Side-chain replacements in a minibinder against a bacterial TNase-like domain

An arginine projects from a strand of the target, a bacterial TNase-like domain-containing protein, at a site bordered by loops bearing serine, proline and tyrosine. An 82-residue minibinder lays its second helix across this surface. All structures and outcomes here are model predictions, plausible but untested by experiment.

Target sequence: MEVLNENVSPESVPETLEEYQKGVVTYVVDGDTFDVELENGQTERVRPILVDAPEICHKSSPSDCEVEPYGDEATDFTRELLDGETVYLEQDVSERDRYDRLLAYVYLEDGRMYQELILEEGLAKIAVYEPDTKYQAHLEEFEQTAKDEQINLWSIPGAAGE

Starting binder: SFEAFLKSLSLEELKEYLHELQNLRDYYINKAEKAEAAGDNPAAEAYLEGIIQTLMPMIKVTKQIQKEKEAAAAASGEGANQ

The two are predicted to dock like this:
């Protein structure tokens, strides 16, 4: 009997998504932070697991804030993809970080995972915070594709350096 | 006054202002995390103070948003009286 324990990619069938928390993205902060209004009417600030997008500056940011390369591009990508859209939130081990932000793998209605899309576009990097590593190996493949194609973040000299 | 400023804003402008306060809070959170990882406790404490300074404005904006929603509901005749 073959054991299915390869966690290479998440299930993307609609019935599987209905098991996760559902909500609508109401505000995009940047490529790794956005607000979701859940079905219970509560708004949660969501931090996608395993990705770190370049920082941007907002009107409220202190005057010494510096926009990181591709920060605006990552934010625009995220707004185009998620703003106003229904998403499904899969929890890993941790429900929240110590600042009470909701940690999740984020899915669109068509089953695509947000982390896959932004990593493959070269607009975020893998960021690992134990114990939330369920899809780490899977998502590293999407990041590697962006590295191999040298797109966006990976087009910067020295970006792939160890 | 800050309350007078908030009363001058539309509901949409209030929501936008709340988002800016939340963004500022997140900025300080990210800075505090980096300072802690670097062992720079004075910097981490300064960024935590930044987080704290956002709390009262966020409470006041949230209360003003609630007042605006209640005023809109009363004007439409929905659900205010018993």
């Amino acid at each position: 009997m073959e054991v299915l324990n390869e966690n290479v990619s998440p299930e993307s069938v609609p019935e599987t998504l209905e098991e996760y928390q559902k909500g609508v993205v109401t505000y995009v902060v940047d490529g790794d932070t956005f607000d979701v209004e859940l079905e219970n009417g509560q708004t949660e600030r969501v931090r996608p697991i395993l990705v770190d997008a370049p920082e941007i500056c907002h009107k409220s940011s202190p005057s010494d804030c510096e926009v990181e390369p591709y920060g605006d591009e990552a934010t625009d990508f995220t707004r185009e993809l998620l703003d106003g859209e229904t998403v499904y939130l899969e929890q890993d081990v941790s429900e929240r970080d110590r600042y009470d932000r909701l940690l999740a793998y984020v899915y669109l209605e068509d089953g695509r995972m947000y982390q896959e899309l932004i990593l493959e576009e070269g607009l975020a990097k893998i960021a690992v915070y134990e114990p939330d590593t369920k899809y780490q190996a899977h998502l590293e493949e999407f990041e590697q594709t962006a590295k191999d194609e040298q797109i966006n973040l990976w087009s910067i000299p020295g970006a792939a350096g160890e | 006054s800050f309350e007078a400023f908030l009363k001058s804003l539309s509901l949409e402008e209030l929501k936008e202002y709340l988002h800016e306060l939340q963004n500022l809070r997140d900025y300080y959170i990210n800075k505090a995390e980096k300072a802690e990882a670097a062992g720079d406790n004075p910097a981490a404490e300064a960024y935590l103070e930044g987080i704290i300074q956002t709390l009262m404005p966020m409470i006041k904006v949230t209360k003003q948003i609630q007042k605006e929603k209640e005023a809109a509901a009363a004007a439409s005749g929905e659900g205010a009286n018993q």

Each candidate carries replacements in the binder and is compared with the incumbent, the best design up to that point.

The first candidate carries His19→Ala and Ile29→Trp, at second-helix residues that rest against target Tyr27 and Tyr99, respectively. The bottom line is poorer predicted binding. No reliable complex emerges; alanine may offer too little surface, or tryptophan too much.

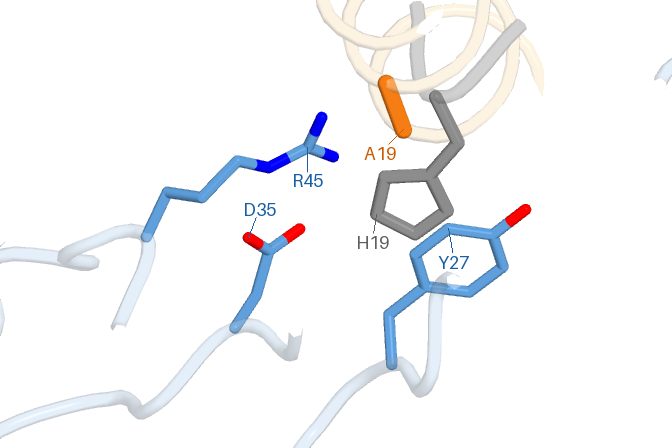
His19→Ala near target Tyr27, Asp35 and Arg45, with the old side chain gray, the new one orange and target residues blue. In every panel, a dashed line is a polar contact in that particular model; the description keeps to bonds found in a majority of the models.

Leu24→Ile changes a residue lying against target Ser60 and Pro62, and Glu33→Ser one that meets target Tyr99 near the like-charged Asp97. The predicted call is worse. The binder's placement becomes uncertain, perhaps because isoleucine fits the loop differently or serine falls short of Tyr99.

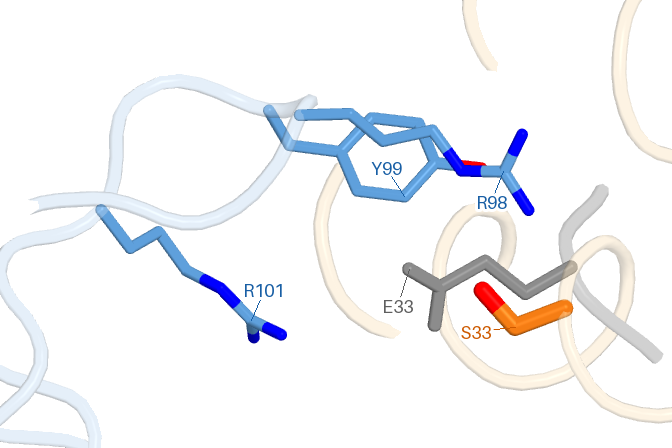
Glu33→Ser near target Arg98, Tyr99 and Arg101.

Glu20→Trp and Asn30→Asp replace hydrogen-bonding partners of target Ser60 and Glu55, respectively. For binding, the pair is predicted to be detrimental. The model settles on no clear arrangement. Tryptophan cannot accept hydrogen bonds as glutamate does, and aspartate may repel Glu55.

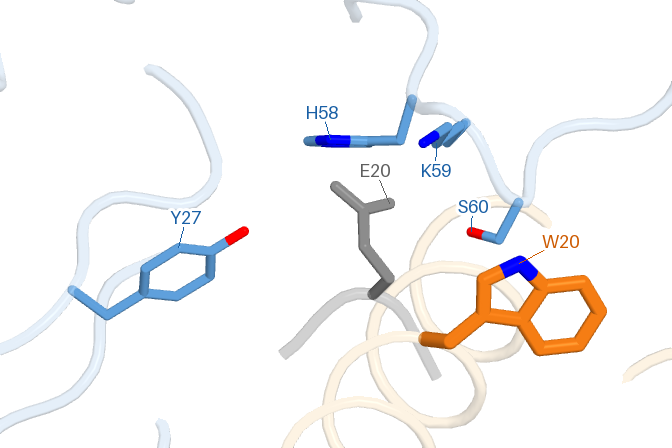
Glu20→Trp near target Tyr27, His58, Lys59 and Ser60.

Glu20→Tyr again alters the partner of target Ser60, while Tyr27→Leu removes the binder ring lying against target Pro62 and Cys65. Relative to the incumbent, predicted binding deteriorates. With no dependable complex to inspect, the lost carboxylate and the lost ring–proline stacking are both plausible causes.

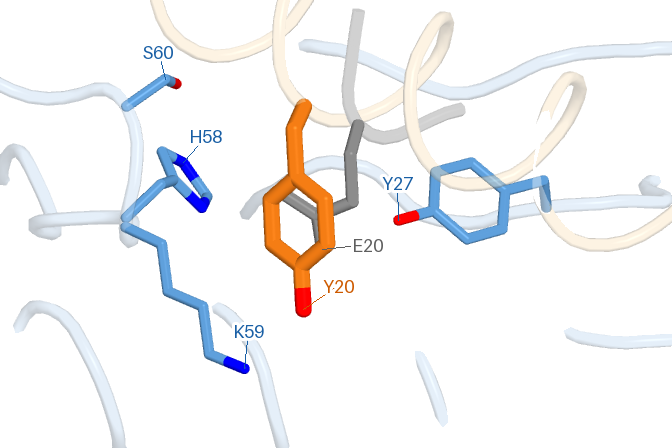
Glu20→Tyr near target Tyr27, His58, Lys59 and Ser60.

Arg25→Gln changes a residue that grazes target Tyr99, and Glu36→Gln one that forms a salt bridge with target Arg98. On balance, predicted binding is unaffected, and the incumbent stays. Gln25 hydrogen-bonds to target Arg45 and Gln36 to Arg98. Binder Asp26 trades its salt bridge from target Arg45 to Arg101, bonds to Thr33 and approaches the like-charged Asp30. These exchanges may roughly cancel.

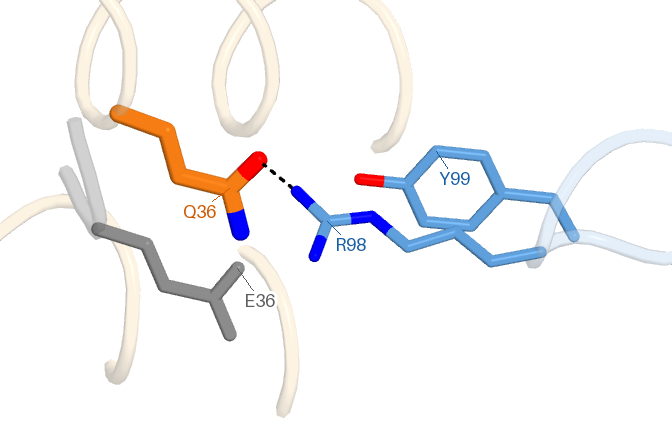
Glu36→Gln near target Arg98 and Tyr99.

Tyr27→Glu and Glu36→Gly replace the binder's contacts with target Pro62 and Cys65 and with Arg98, respectively. The computed call is worse. The binder finds no convincing position. Glutamate is probably a poor cover for proline, particularly near target Asp64, and glycine may loosen the helix.

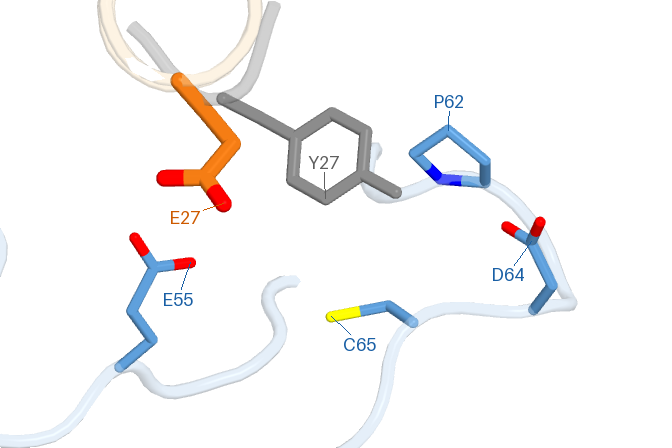
Tyr27→Glu, laid onto the incumbent's pose, near target Glu55, Pro62, Asp64 and Cys65.

Asp26→Glu lengthens the salt-bridge partner of target Arg45, and Asn30→Phe replaces the amide bonded to target Glu55. For binding, the pair is predicted to be neutral, and it is not retained. Glu26 pairs with both Arg45 and Arg101 and touches Val29 and Thr33 of the target, while Phe30 lies against target Glu55 and Glu68. The added contact may only offset the lost hydrogen bond.

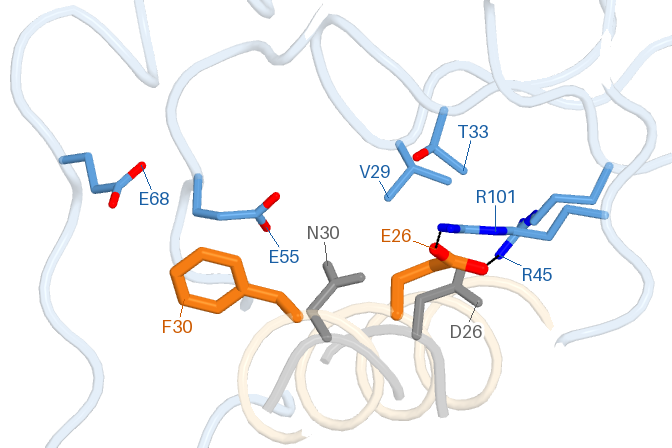
Asp26→Glu and Asn30→Phe near target Val29, Thr33, Arg45, Glu55, Glu68 and Arg101.

Asn23→Gln extends a residue hydrogen-bonded to target Tyr27, Arg45 and His58, and Glu33→Arg reverses a charge beside target Tyr99 and Asp97. Against the incumbent, modelled binding deteriorates. No trustworthy complex results. The longer amide may overshoot its partners, or the arginine may be repelled by target Arg98.

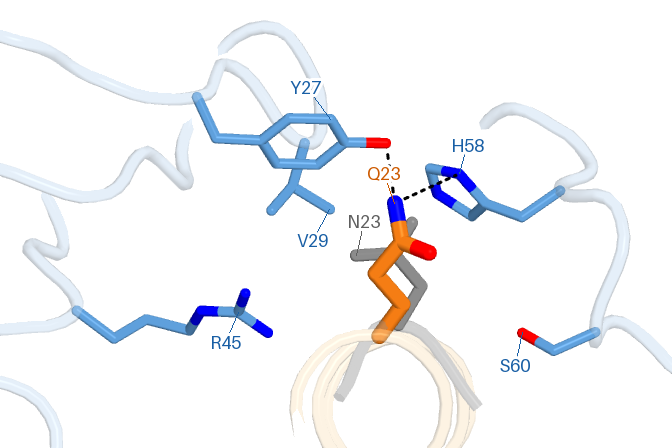
Asn23→Gln near target Tyr27, Val29, Arg45, His58 and Ser60.

Glu20→Arg and Leu24→Phe both alter contacts with target Ser60, and the leucine also meets Pro62. The upshot is poorer predicted binding. The docking is unresolved, but arginine would bring positive charge near target Lys59, and phenylalanine may crowd the loop.

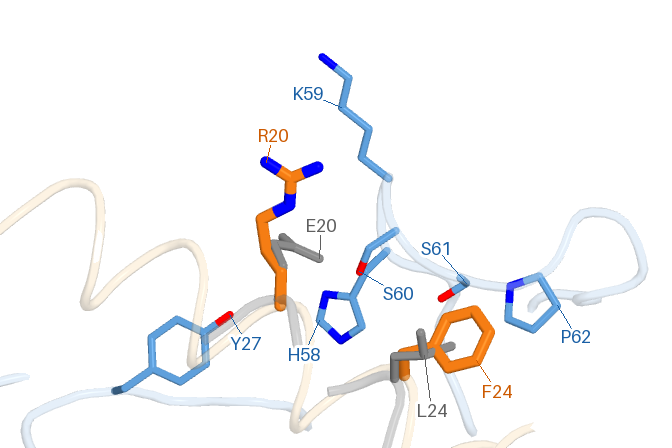
Glu20→Arg and Leu24→Phe near target Tyr27, His58, Lys59, Ser60, Ser61 and Pro62.

Asn23→Arg and Leu24→Tyr enlarge neighbors that engage target Tyr27, Arg45 and His58, and Ser60 and Pro62, respectively. The predicted call is worse. Again the model cannot place the binder with assurance. Either side chain may be too bulky, and arginine would face the like-charged Arg45.

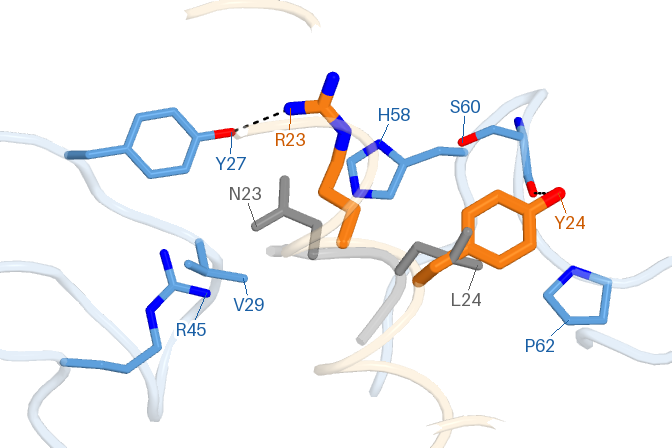
Asn23→Arg and Leu24→Tyr near target Tyr27, Val29, Arg45, His58, Ser60 and Pro62.

Leu6→Ala changes a first-helix residue with no stable target contact, and His19→Arg changes the one resting on target Tyr27. For binding, the pair is predicted to be beneficial, and it becomes the incumbent. Arg19 keeps the Tyr27 contact, Ala6 makes none, and binder Asn23 loses its hydrogen bond to target His58. Arginine can lie favorably along an aromatic ring, but the contacts do not show which replacement helps.

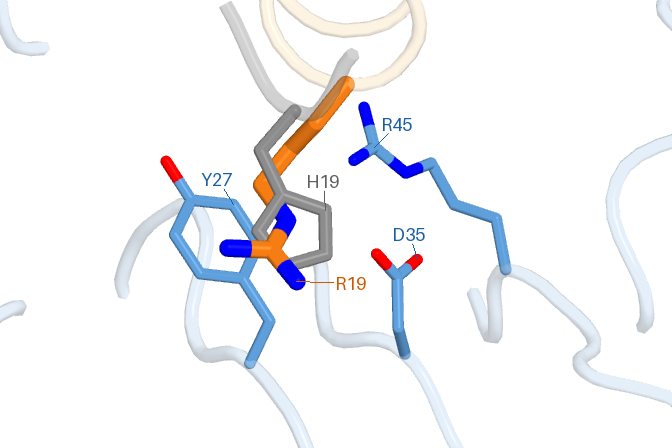
His19→Arg near target Tyr27, Asp35 and Arg45.

Ile52→Phe and Ala72→Glu fall in the third helix, where neither original residue holds a target contact. Relative to the incumbent, predicted binding is essentially unchanged, and neither is kept. The new side chains also make no lasting contact, which probably explains the result.

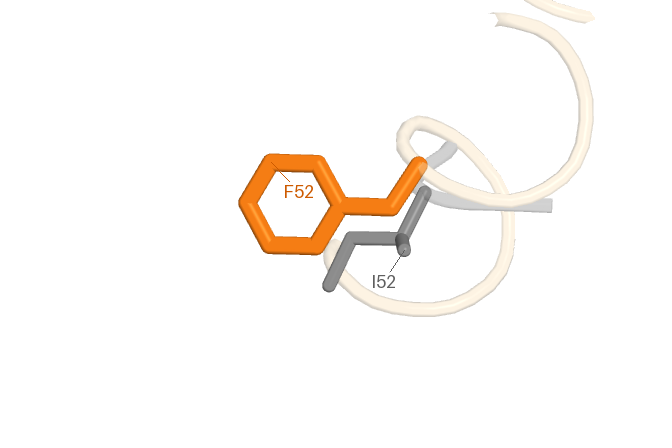
Ile52→Phe, with no target residue close enough to draw.

Gly50→Lys and Gln64→Glu likewise change third-helix residues that do not engage the target. The bottom line is improved predicted binding, and both are carried forward. Neither gains a contact, so the interface offers no explanation; replacing glycine may steady the helix.

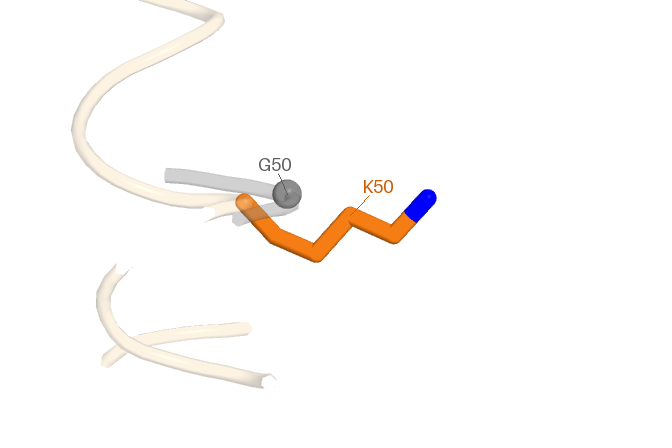
Gly50→Lys, with no target residue close enough to draw.

Gln22→Arg changes a residue that leans on target Arg45 and shares a backbone hydrogen bond with it, while Leu24→Met changes one lying against target Ser60. The computed call is far worse. Arg22 preserves both interactions, but Met24 only brushes Ser60. A positive charge beside Arg45, a looser fit at the loop, or both may be responsible.

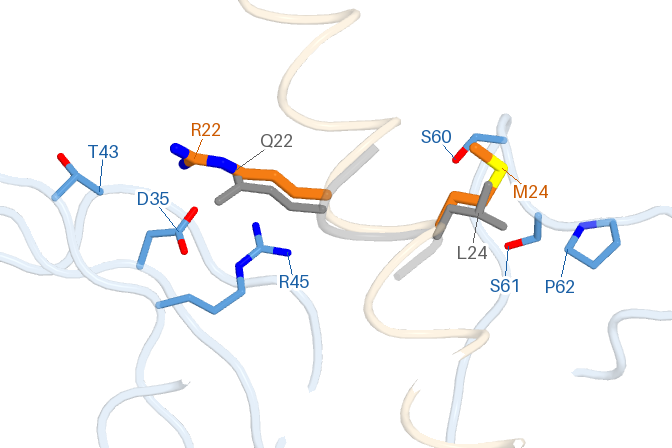
Gln22→Arg and Leu24→Met near target Asp35, Thr43, Arg45, Ser60, Ser61 and Pro62.

Asn23→Lys replaces the amide bonded to target Tyr27 and Arg45, and Ile51→Leu alters a third-helix residue that skims target Tyr99. For binding, the pair is predicted to be strongly detrimental. No credible complex forms. Glutamine, arginine and lysine at position 23 all accompany losses, suggesting a need for a short amide, although none is tested alone.

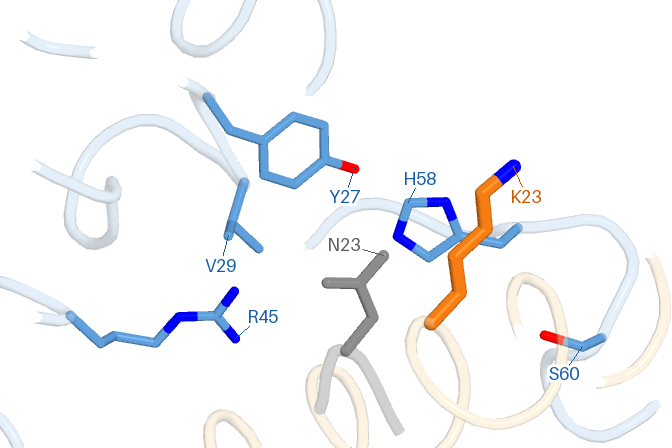
Asn23→Lys near target Tyr27, Val29, Arg45, His58 and Ser60.

Glu20→Ser and Leu24→Asn replace the residues that hydrogen-bond to and press against target Ser60, respectively. Compared with the incumbent, predicted binding deteriorates sharply. Ser20 scarcely reaches Ser60, and Asn24 bonds to its backbone. That bond probably cannot make up for glutamate's hydrogen bonding and leucine's nonpolar contact.

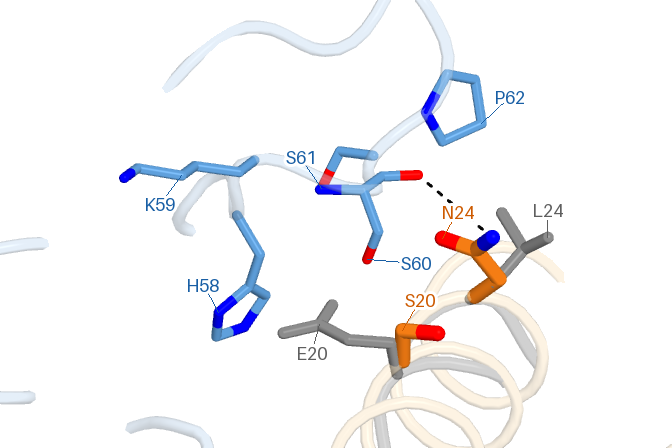
Glu20→Ser and Leu24→Asn near target His58, Lys59, Ser60, Ser61 and Pro62.

Ile52→Phe returns, now with Lys67→Glu; neither original third-helix residue has a persistent target contact. The result is greatly improved predicted binding, and the candidate becomes the incumbent. Phe52 now lies against target Arg98 and Tyr99, and Glu67 grazes target Gln42. Binder Arg25 meets target Arg101, despite the like charges there and at Arg45, while binder Tyr28 and Glu33 leave target Pro62 and Tyr99, respectively. Glu33 also moves away from target Asp97. The new aromatic contact plausibly helps, but Phe52 earlier brought no gain, so its value may depend on Glu67, on Lys50 and Glu64, or on the absence of Glu72.

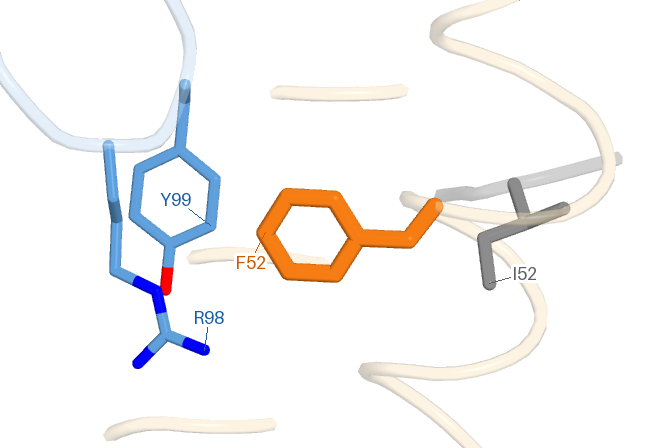
Ile52→Phe near target Arg98 and Tyr99.

Lys34→Pro replaces a residue now salt-bridged to target Glu68, and Glu67→Pro removes the light contact with target Gln42. The predicted call is no appreciable difference, and the incumbent stays. Neither proline engages the target, and binder Lys63 loses its salt bridge to target Asp100. Binder Glu33 gains a hydrogen bond to target Tyr99 and binder Glu36 a salt bridge to Arg98, which may compensate.

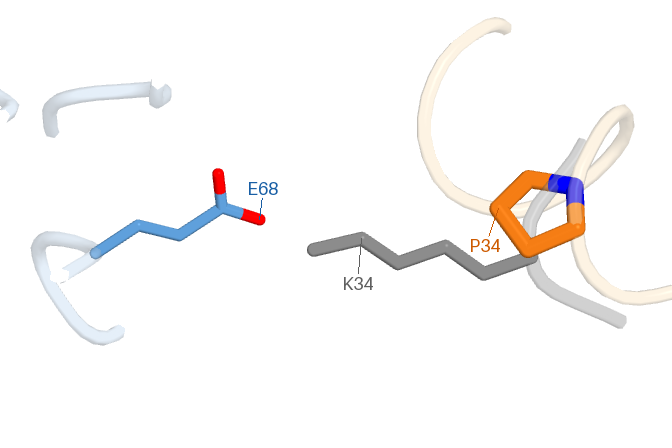
Lys34→Pro near target Glu68.

The best design overall carries Leu6→Ala, His19→Arg, Gly50→Lys, Ile52→Phe, Gln64→Glu and Lys67→Glu. Its interface is confidently modelled, and it is predicted to bind far better than the starting design.

Final binder: SFEAFAKSLSLEELKEYLRELQNLRDYYINKAEKAEAAGDNPAAEAYLEKIFQTLMPMIKVTKEIQEEKEAAAAASGEGANQ

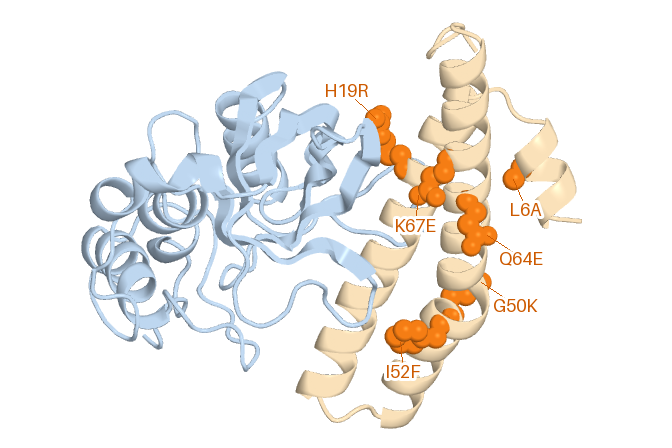
The final complex, with the target pale blue, the binder pale orange and side chains that differ from the start as orange spheres.

The predictions favor keeping the center of the binder's second helix intact, though paired replacements leave individual contributions uncertain. The target loop from His58 to Cys65 appears to want glutamate at binder position 20 for hydrogen bonds to Ser60, leucine at 24 against Ser60 and Pro62, and tyrosine at 27 over Pro62 and Cys65. Target Arg45 is best served by neutral amides at binder positions 22 and 23, with asparagine at 23, and by an acid at 26 that can also reach target Arg101. Arginine at binder position 19 suits target Tyr27.

On the other flank, the predictions favor nonpolar cover for target Tyr99 from binder Ile29, Ile51, Phe52 and Met56, with Phe52 also meeting target Arg98. Binder positions 25, 30, 34, 36 and 67 tolerate at least some change, and third-helix residues outside the interface can also matter. They disfavor positive charge at binder positions 20, 22 and 23, bulky rings at 20 and 24, small polar substitutes at those same positions, and loss of the ring at 27.